Target, a helix-turn-helix domain-containing protein (residues unprefixed): MGTTNLNISVIDKRMLKQSEAASYTGLPIKHFKTACPVRPVELKQGTLLWDRRDIDLWIDDVKSGLVTDTRETILDRLG

Starting antibody Fv (heavy chain H:, light chain L:, each numbered sequentially): VH: QVQLQQSGPRLVRPSQTLSLTCAISGDSVSASDIEWNWIRQSPSRGLEWLGYTHYYGELENDYAVSVKSRITVNPDTSRNQFTLQLNSVTPEDTALYYCARSGGNDAFEYWGQGTLVTVSS VL: QSALTQPASVSGSPGQSITISCTGTSSDIGKLYSVSWYQQHPDKAPKVLLYYTDRRASGVSSRFSGSKSGNTASLTISGLQAEDQADYHCSSTSPNLGTVFGGGTKLTVL

In silico complex, binder last:
Amino acid sequence: MGTTNLNISVIDKRMLKQSEAASYTGLPIKHFKTACPVRPVELKQGTLLWDRRDIDLWIDDVKSGLVTDTRETILDRLG
Amino acid sequence: QVQLQQSGPRLVRPSQTLSLTCAISGDSVSASDIEWNWIRQSPSRGLEWLGYTHYYGELENDYAVSVKSRITVNPDTSRNQFTLQLNSVTPEDTALYYCARSGGNDAFEYWGQGTLVTVSS
Amino acid sequence: QSALTQPASVSGSPGQSITISCTGTSSDIGKLYSVSWYQQHPDKAPKVLLYYTDRRASGVSSRFSGSKSGNTASLTISGLQAEDQADYHCSSTSPNLGTVFGGGTKLTVL
């Protein structure tokens, strides 16, 4: 009798590729690209990863109203 | 290492479908977090992004509003290539067409050689 | 008609520095968080120079640098050389438009 073994290793990833970072914020990828001001870290040439802590800080600032008045918002008002 | 090789007809009549193929070496068309794009260039419009296909957990496509009703970009995993189909072409669709690879860094790092497509009677 | 505005042409002499601007003209583009720059020689595909505003692509000379201020990104080329004569394009991403390109700038090296 055979059984299927599911081996799950839960590692709390800190450095996220773009799709993972977008998923973490709940934004579709194309909206993540324009809404998230976090600059990715380049751990090696051509490899960009988002530090989850930076995304958390950004989300916290949005919740407190610190970043809702972004350049994009300012440019919209200047029209 | 990544190389994109384009093929397809150079002359298409108005109202017909423009079809181009981009063959990929050094990567997979189904690679995660990689976008496979079509971009065209004309003197009057400059560079114009048309759309892409990608696998972000599942197959997704996105197309520029200007062509969304007429465009399809399809991957072909068995041949490791992707195609552009642009329906109902007019002379305004005359351009130099490029395929390009993007991902992770929001930049088109690899481009095909370009295919000049003329739409005329 | 481009949502990103670039000067049509700029010129400079060998050894000088020049700057090409790229300005967002739409509310959908105005952030310019991730601007890419491309060099295009005649009859060639564009070649990426910079991404994320100021990061150089592999193999790109440090003579190419990028910055932004407000809704304007800038490409600076220092120590101009004859081979820098080319068209230069900027791009950014819009949630409503996808990727958009500037109109391009023809750089002439005199």

All structures and effects on binding described here come from computation rather than measurement.

## Variant 1

Problem: H:S32 grazes K17, and L:D54 forms a salt bridge with R39. What do H:S32R and L:D54E do?

Solution: Predicted binding is reduced. The glutamate keeps the bridge, while the arginine only brushes S19 and E20. These contacts leave the loss unexplained.

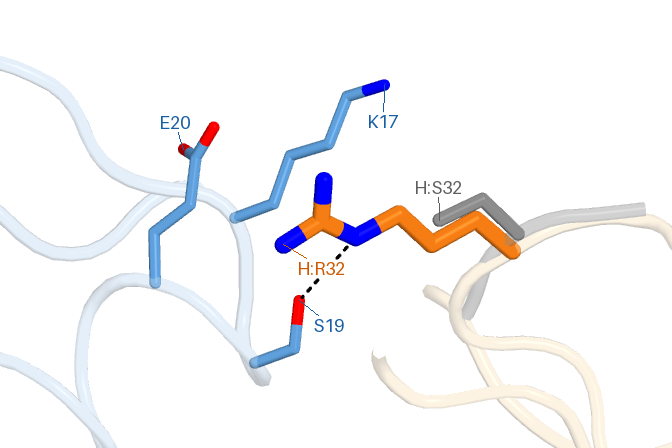
H:S32R near K17, S19 and E20, with the old side chain gray, the new orange and target residues blue. Each close-up shows one of several predicted models, with close polar atoms joined by dashes; the discussion ignores those that don't recur across predictions.

## Variant 2

Problem: H:G104 grazes the target, H:D106 bonds with Q18 and K33, L:D54 pairs with R39, and L:R55 with E42. What follows from H:G104F, H:D106Y, L:D54Y and L:R55K?

Solution: Predicted binding is greatly reduced, and no reliable pose emerges. Added bulk and lost acidic groups may both contribute.

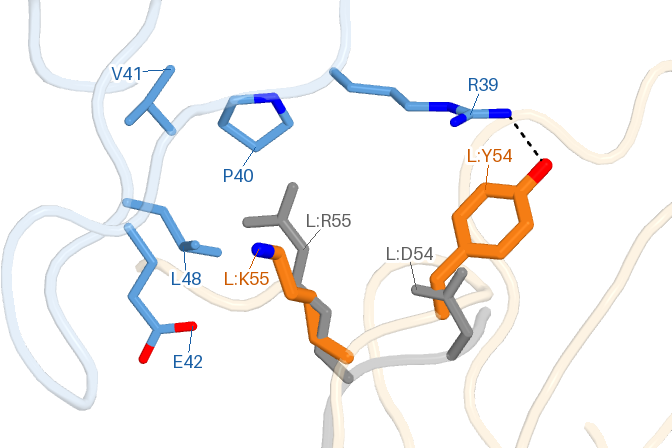
L:R55K and L:D54Y near R39, E42 and L48.

## Variant 3

Problem: H:D33 hydrogen-bonds to S19, L:S27 lacks steady contacts, L:Y33 lies against T34 and P37, and L:Y52 against P40, L48 and W50. How do H:D33R, L:S27R, L:Y33W and L:Y52E fare?

Solution: They leave predicted binding sharply reduced and the binder's placement uncertain. Arginine near K17 and glutamate against a nonpolar patch are plausible causes.

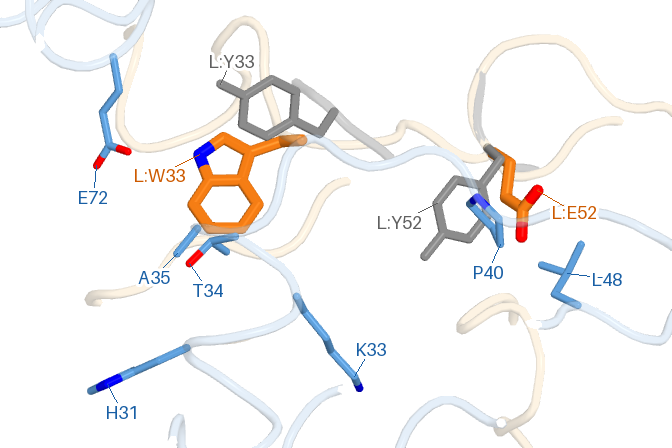
L:Y33W and L:Y52E, laid onto the earlier pose, near T34, P40 and L48.

## Variant 4

Problem: H:D106 bonds with Q18 and K33, while framework residue L:Y51 touches E42 and L48. What happens with H:D106Q and L:Y51S?

Solution: Predicted binding is improved, making this the working design. The pose shifts, the glutamine rests against K33 without a salt bridge, and the serine has no steady partner. H:D33 gains a hydrogen bond to Q18's backbone, but the contacts do not clearly explain the improvement.

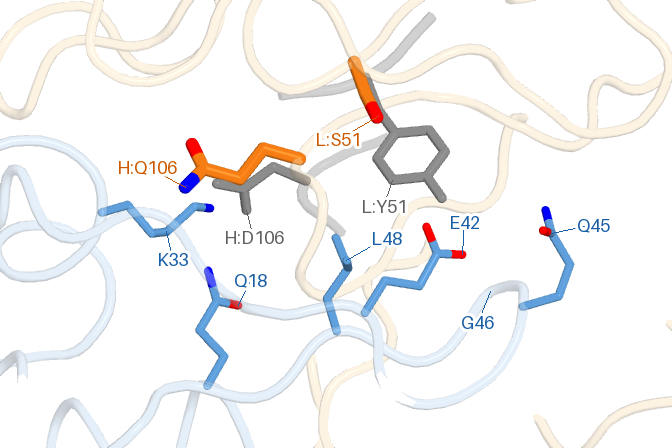
H:D106Q and L:Y51S near Q18, K33, E42 and L48.

## Variant 5

Problem: In CDR-H1, H:D33 hydrogen-bonds to S19's side chain and the backbone of Q18 and S19. What does H:D33F do?

Solution: Predicted binding is greatly reduced, with no dependable pose. Phenylalanine cannot accept those hydrogen bonds, which probably anchor the loop.

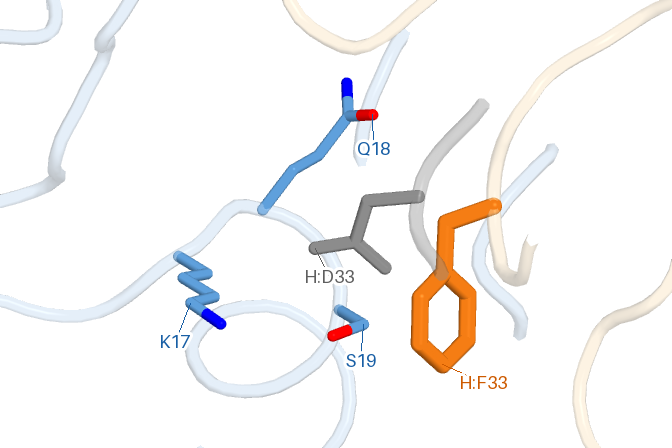
H:D33F near K17, Q18 and S19.

## Variant 6

Problem: H:D33 holds Q18 and S19. H:N105, L:Y52 and L:R55 all touch L48, and the arginine pairs with E42. What about H:D33E, H:N105H, L:Y52H and L:R55L?

Solution: Together they leave predicted binding much reduced. H:H105 gains a bond to G46, but H:E33 loses Q18, L:H52 loses L48, and L:L55 cannot pair with E42. Any of these losses could matter.

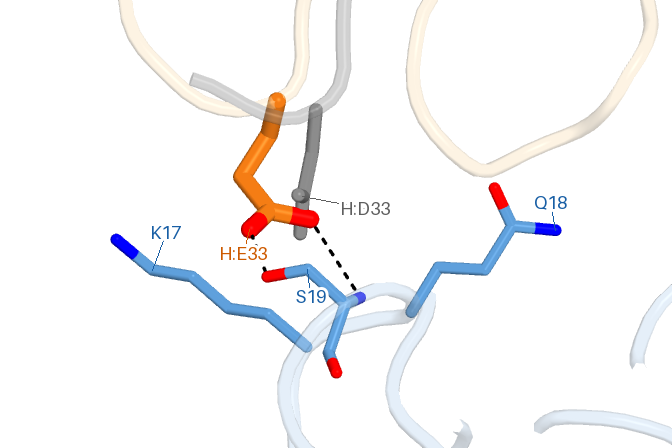
H:D33E beside K17, Q18 and S19.

## Variant 7

Problem: H:Y56 contacts S19, and L:Y33 covers T34 through P37. What comes of H:Y56N and L:Y33S?

Solution: Predicted binding is reduced. Both smaller residues scarcely reach the target, suggesting that at least one ring supplies useful packing.

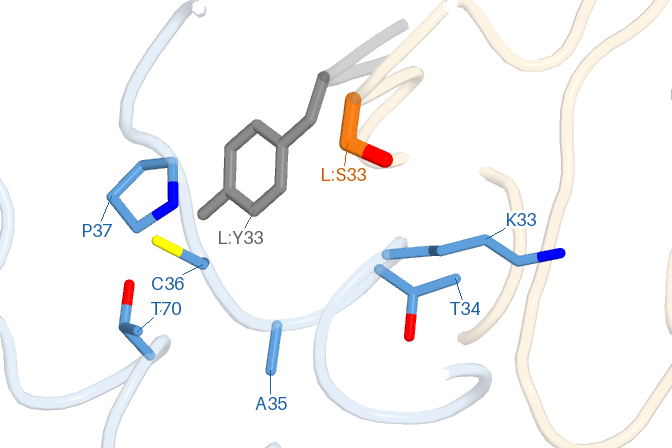
L:Y33S near T34, A35, C36 and P37.

## Variant 8

Problem: H:G103, in CDR-H3, just brushes Q18. How does H:G103I fare?

Solution: The result is reduced predicted binding. Isoleucine merely grazes G46, while H:N105 loses L48 and H:Q106 loses K33. The loop may need glycine's flexibility.

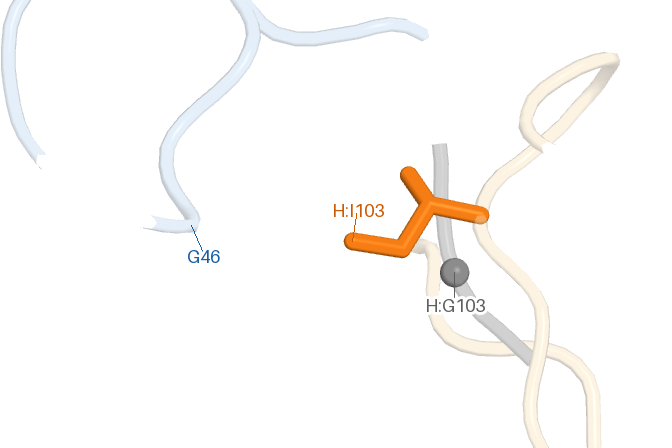
H:G103I beside G46.

## Variant 9

Problem: L:R55, in CDR-L2, pairs with E42 and rests against L48. What does L:R55Y do?

Solution: Predicted binding is improved, and the change joins the working design. Tyrosine lies against R39, E42 and L48 and hydrogen-bonds to R39 and P40's backbone. A neutral ring with a hydroxyl probably suits this mix of charged and nonpolar residues.

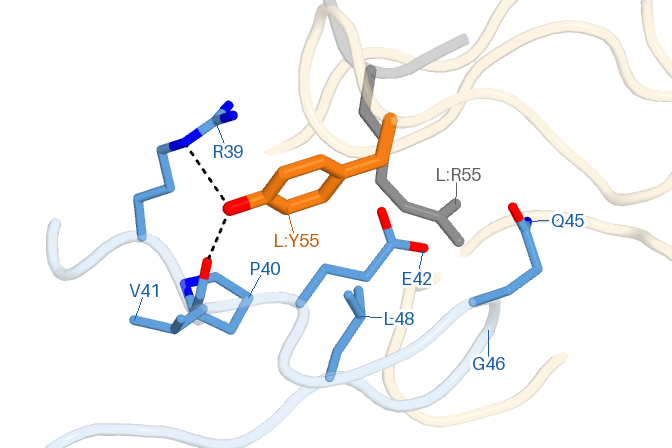
L:R55Y among R39, P40, E42 and L48.

## Variant 10

Problem: L:T93, in CDR-L3, hardly reaches K33 and T34. What follows from L:T93Y?

Solution: Predicted binding is reduced. The ring contacts both, but H:E35 loses its packing against K33 and H:Q106 its bond to that residue's backbone. Tyrosine may displace more useful contacts.

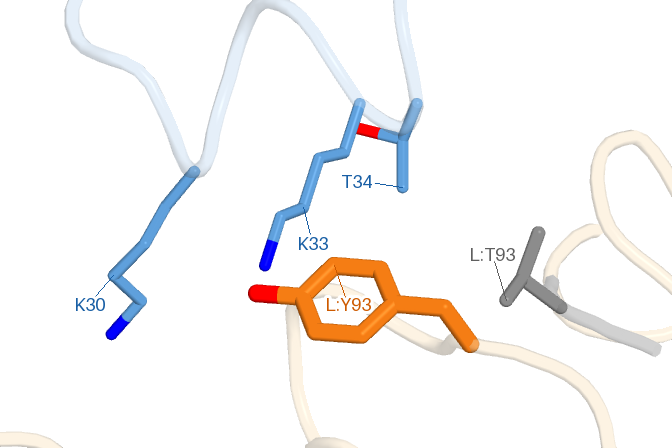
L:T93Y near K30, K33 and T34.

## Variant 11

Problem: H:Q106 bonds to K33's backbone, and L:T93 grazes K33 and T34. What if H:Q106D accompanies L:T93Y?

Solution: Again, predicted binding is reduced. Aspartate bonds with Q18 and K33, and tyrosine meets K30, K33 and T34, but H:D33 loses contacts with S19. Since L:T93Y alone is unfavorable, the aspartate's role is unclear.

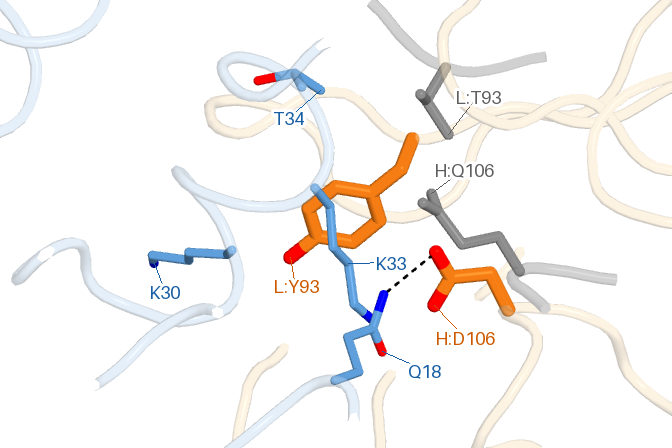
H:Q106D and L:T93Y near Q18, K30, K33 and T34.

## Variant 12

Problem: H:H54, H:S102 and L:N96 lack steady target contacts, and L:S51 brushes L48. What do H:H54G, H:S102L, L:S51Y and L:N96E do?

Solution: Predicted binding is improved, and all four enter the working design. The restored tyrosine hydrogen-bonds to E42 and Q45 and lies against L48. Elsewhere, H:G104 gains a backbone bond with L48, and H:Y56 and H:E60 meet I29. The other three changes still lack steady contacts but may reshape loops, so tyrosine cannot take sole credit.

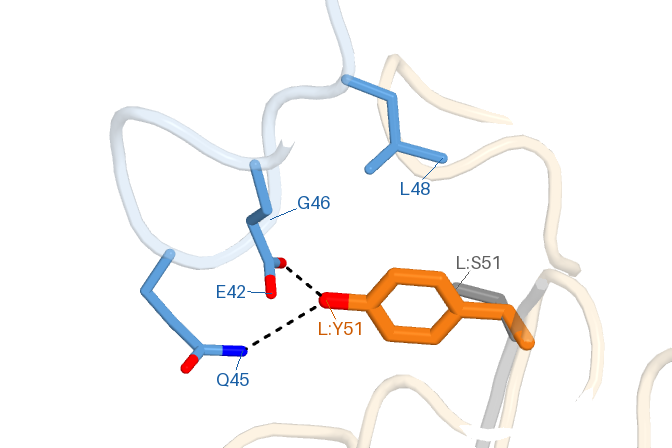
L:S51Y near E42, Q45 and L48.

## Variant 13

Problem: H:S32 hydrogen-bonds to K17, and L:P95 touches T34 and R77. How do H:S32D and L:P95L fare?

Solution: Predicted binding is essentially unchanged, and neither is kept. Aspartate forms a salt bridge with K17, and leucine meets K30, H31 and T34. Losing the bond between H:G104 and L48 may offset these gains.

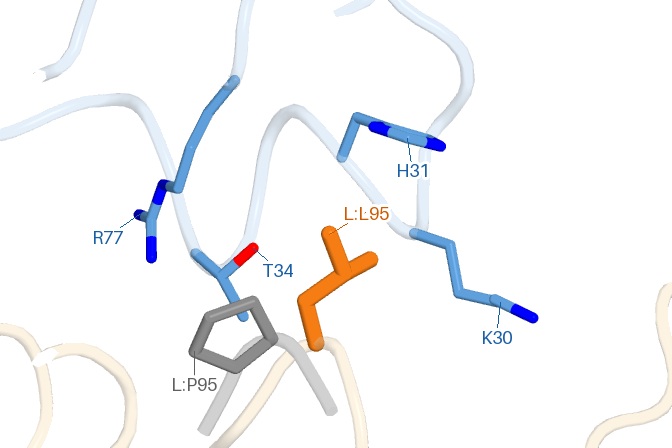
L:P95L near K30, H31, T34 and R77.

## Variant 14

Problem: L:Y51 contacts E42, Q45 and L48, while L:D54 pairs with R39. What happens with L:Y51W and L:D54S?

Solution: Predicted binding is sharply reduced. Tryptophan keeps E42 but trades Q45 and L48 for G46, and serine offers R39 only a hydrogen bond. CDR-H3 loses its backbone bonds to G46 and L48, perhaps through crowding.

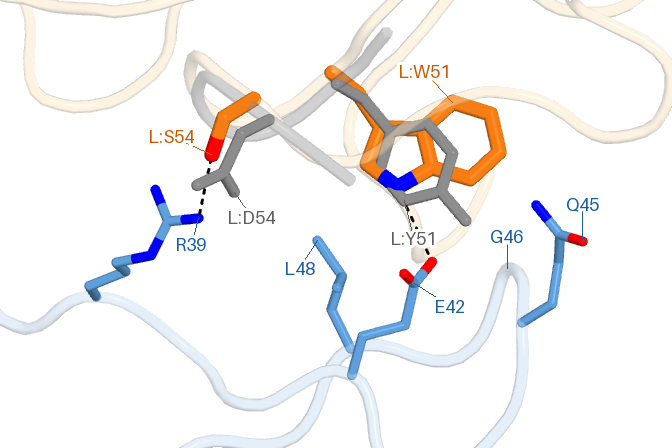
L:Y51W and L:D54S near R39, E42 and G46.

## Variant 15

Problem: L:Y55 engages R39, P40, E42 and L48. What does L:Y55Q do?

Solution: This change leaves predicted binding greatly reduced. Glutamine only skims R39 and E42, and both CDR-H3 backbone bonds disappear. Polarity apparently cannot replace the ring.

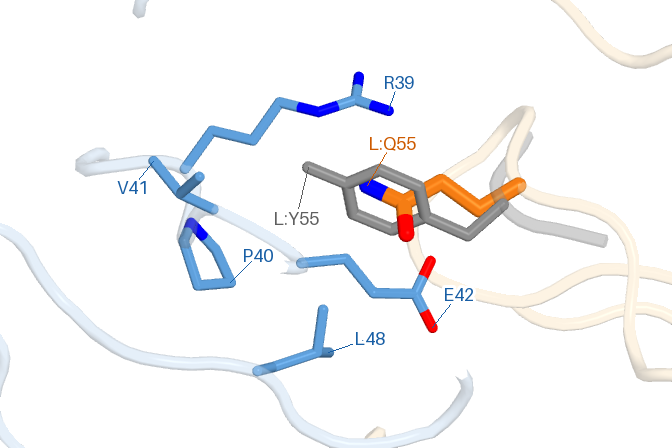
L:Y55Q near R39, P40, E42 and L48.

## Variant 16

Problem: H:N105 rests against G46, and their backbones share a hydrogen bond. What about H:N105S?

Solution: With predicted binding about unchanged, the working design keeps asparagine. Serine makes the same contacts, suggesting that the backbone matters most here.

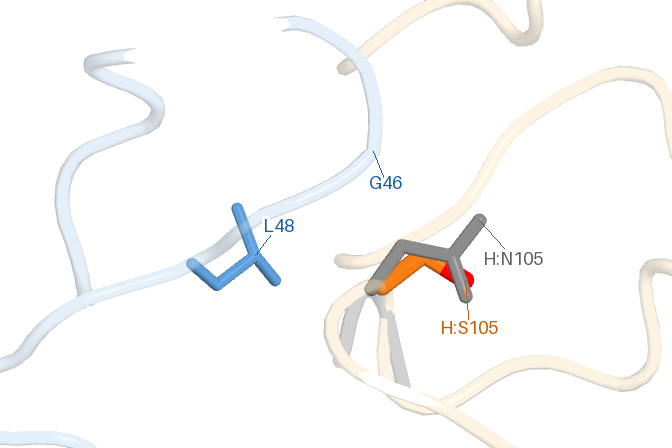
H:N105S beside G46 and L48.

## Variant 17

Problem: H:Y56 touches S19 and I29, L:K31 grazes D69 and T73, L:Y33 covers A35 through P37, and L:Y55 engages R39, P40, E42 and L48. What follows from H:Y56N, L:K31G, L:Y33Q and L:Y55R?

Solution: Predicted binding is much reduced. H:N56 keeps only I29, L:G31 and L:Q33 scarcely reach the target, and L:R55 brings positive charge near R39. Lost packing and repulsion may combine.

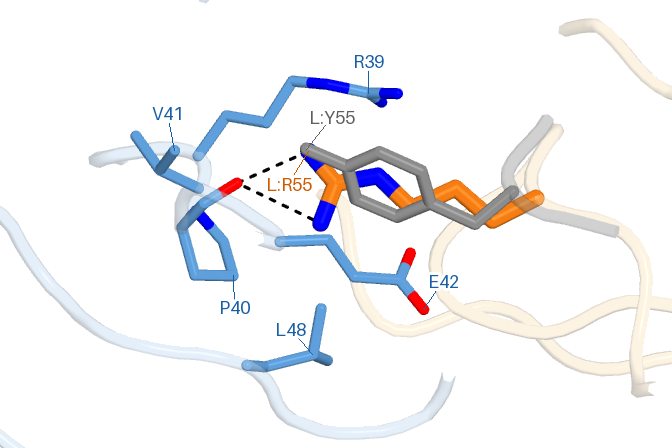
L:Y55R near R39, P40 and L48.

## Variant 18

Problem: L:Y55 bonds to R39 and P40 and lies against E42 and L48. How does L:Y55E fare?

Solution: Predicted binding is greatly reduced. Glutamate forms a salt bridge with R39 but loses the other three partners, the pose shifts, and both CDR-H3 backbone bonds break. One charge pair seems a poor substitute for tyrosine's broad fit.

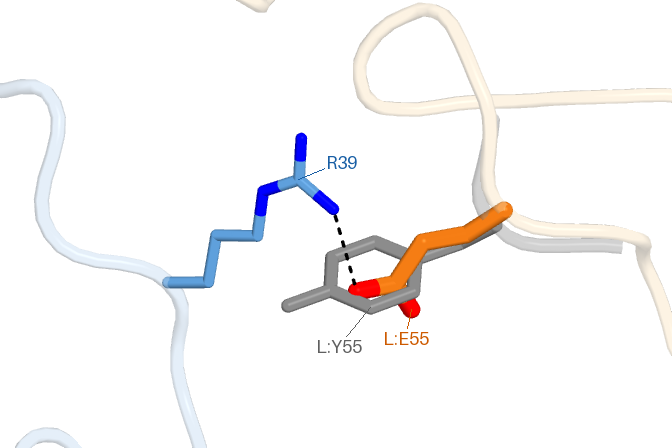
L:Y55E beside R39, with the old binder laid onto the new pose.

## What the target wants

Variant 12 is the best overall, with predicted binding greatly improved over the start. It carries H:H54G, H:S102L, H:D106Q, L:R55Y and L:N96E: VH: QVQLQQSGPRLVRPSQTLSLTCAISGDSVSASDIEWNWIRQSPSRGLEWLGYTGYYGELENDYAVSVKSRITVNPDTSRNQFTLQLNSVTPEDTALYYCARLGGNQAFEYWGQGTLVTVSS VL: QSALTQPASVSGSPGQSITISCTGTSSDIGKLYSVSWYQQHPDKAPKVLLYYTDYRASGVSSRFSGSKSGNTASLTISGLQAEDQADYHCSSTSPELGTVFGGGTKLTVL

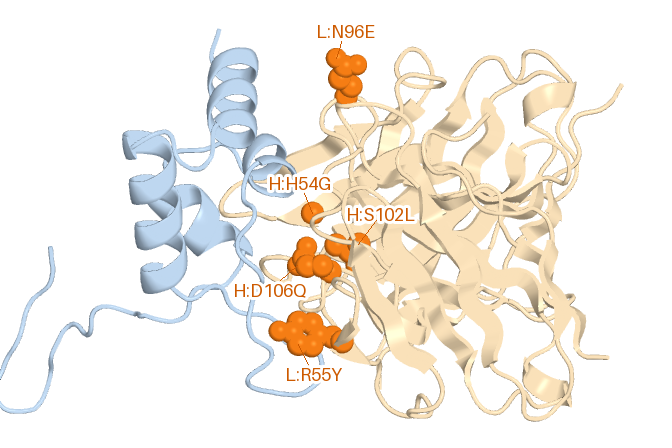
The final complex, with the target pale blue, the binder pale orange and side chains differing from the start as orange spheres.

The predictions favor tyrosines L:Y51, L:Y52 and L:Y55 against the target's R39–W50 stretch, combining packing with hydrogen bonds. Single changes most clearly support L:Y55 and, at Q18 and S19, the short acidic H:D33. The favored design also places the rings of L:Y33 on P37 and H:Y56 on I29, and pairs acidic H:E35, H:D62 and L:D54 with K33, K30 and R39, respectively.

In CDR-H3, the predictions favor small residues at H:G103 through H:N105, with backbone bonds to G46 and L48, while H:Q106 reaches Q18 and W50. They disfavor bulk at H:D33, H:G103 and L:T93, and giving up the ring of L:Y55, even for a salt bridge.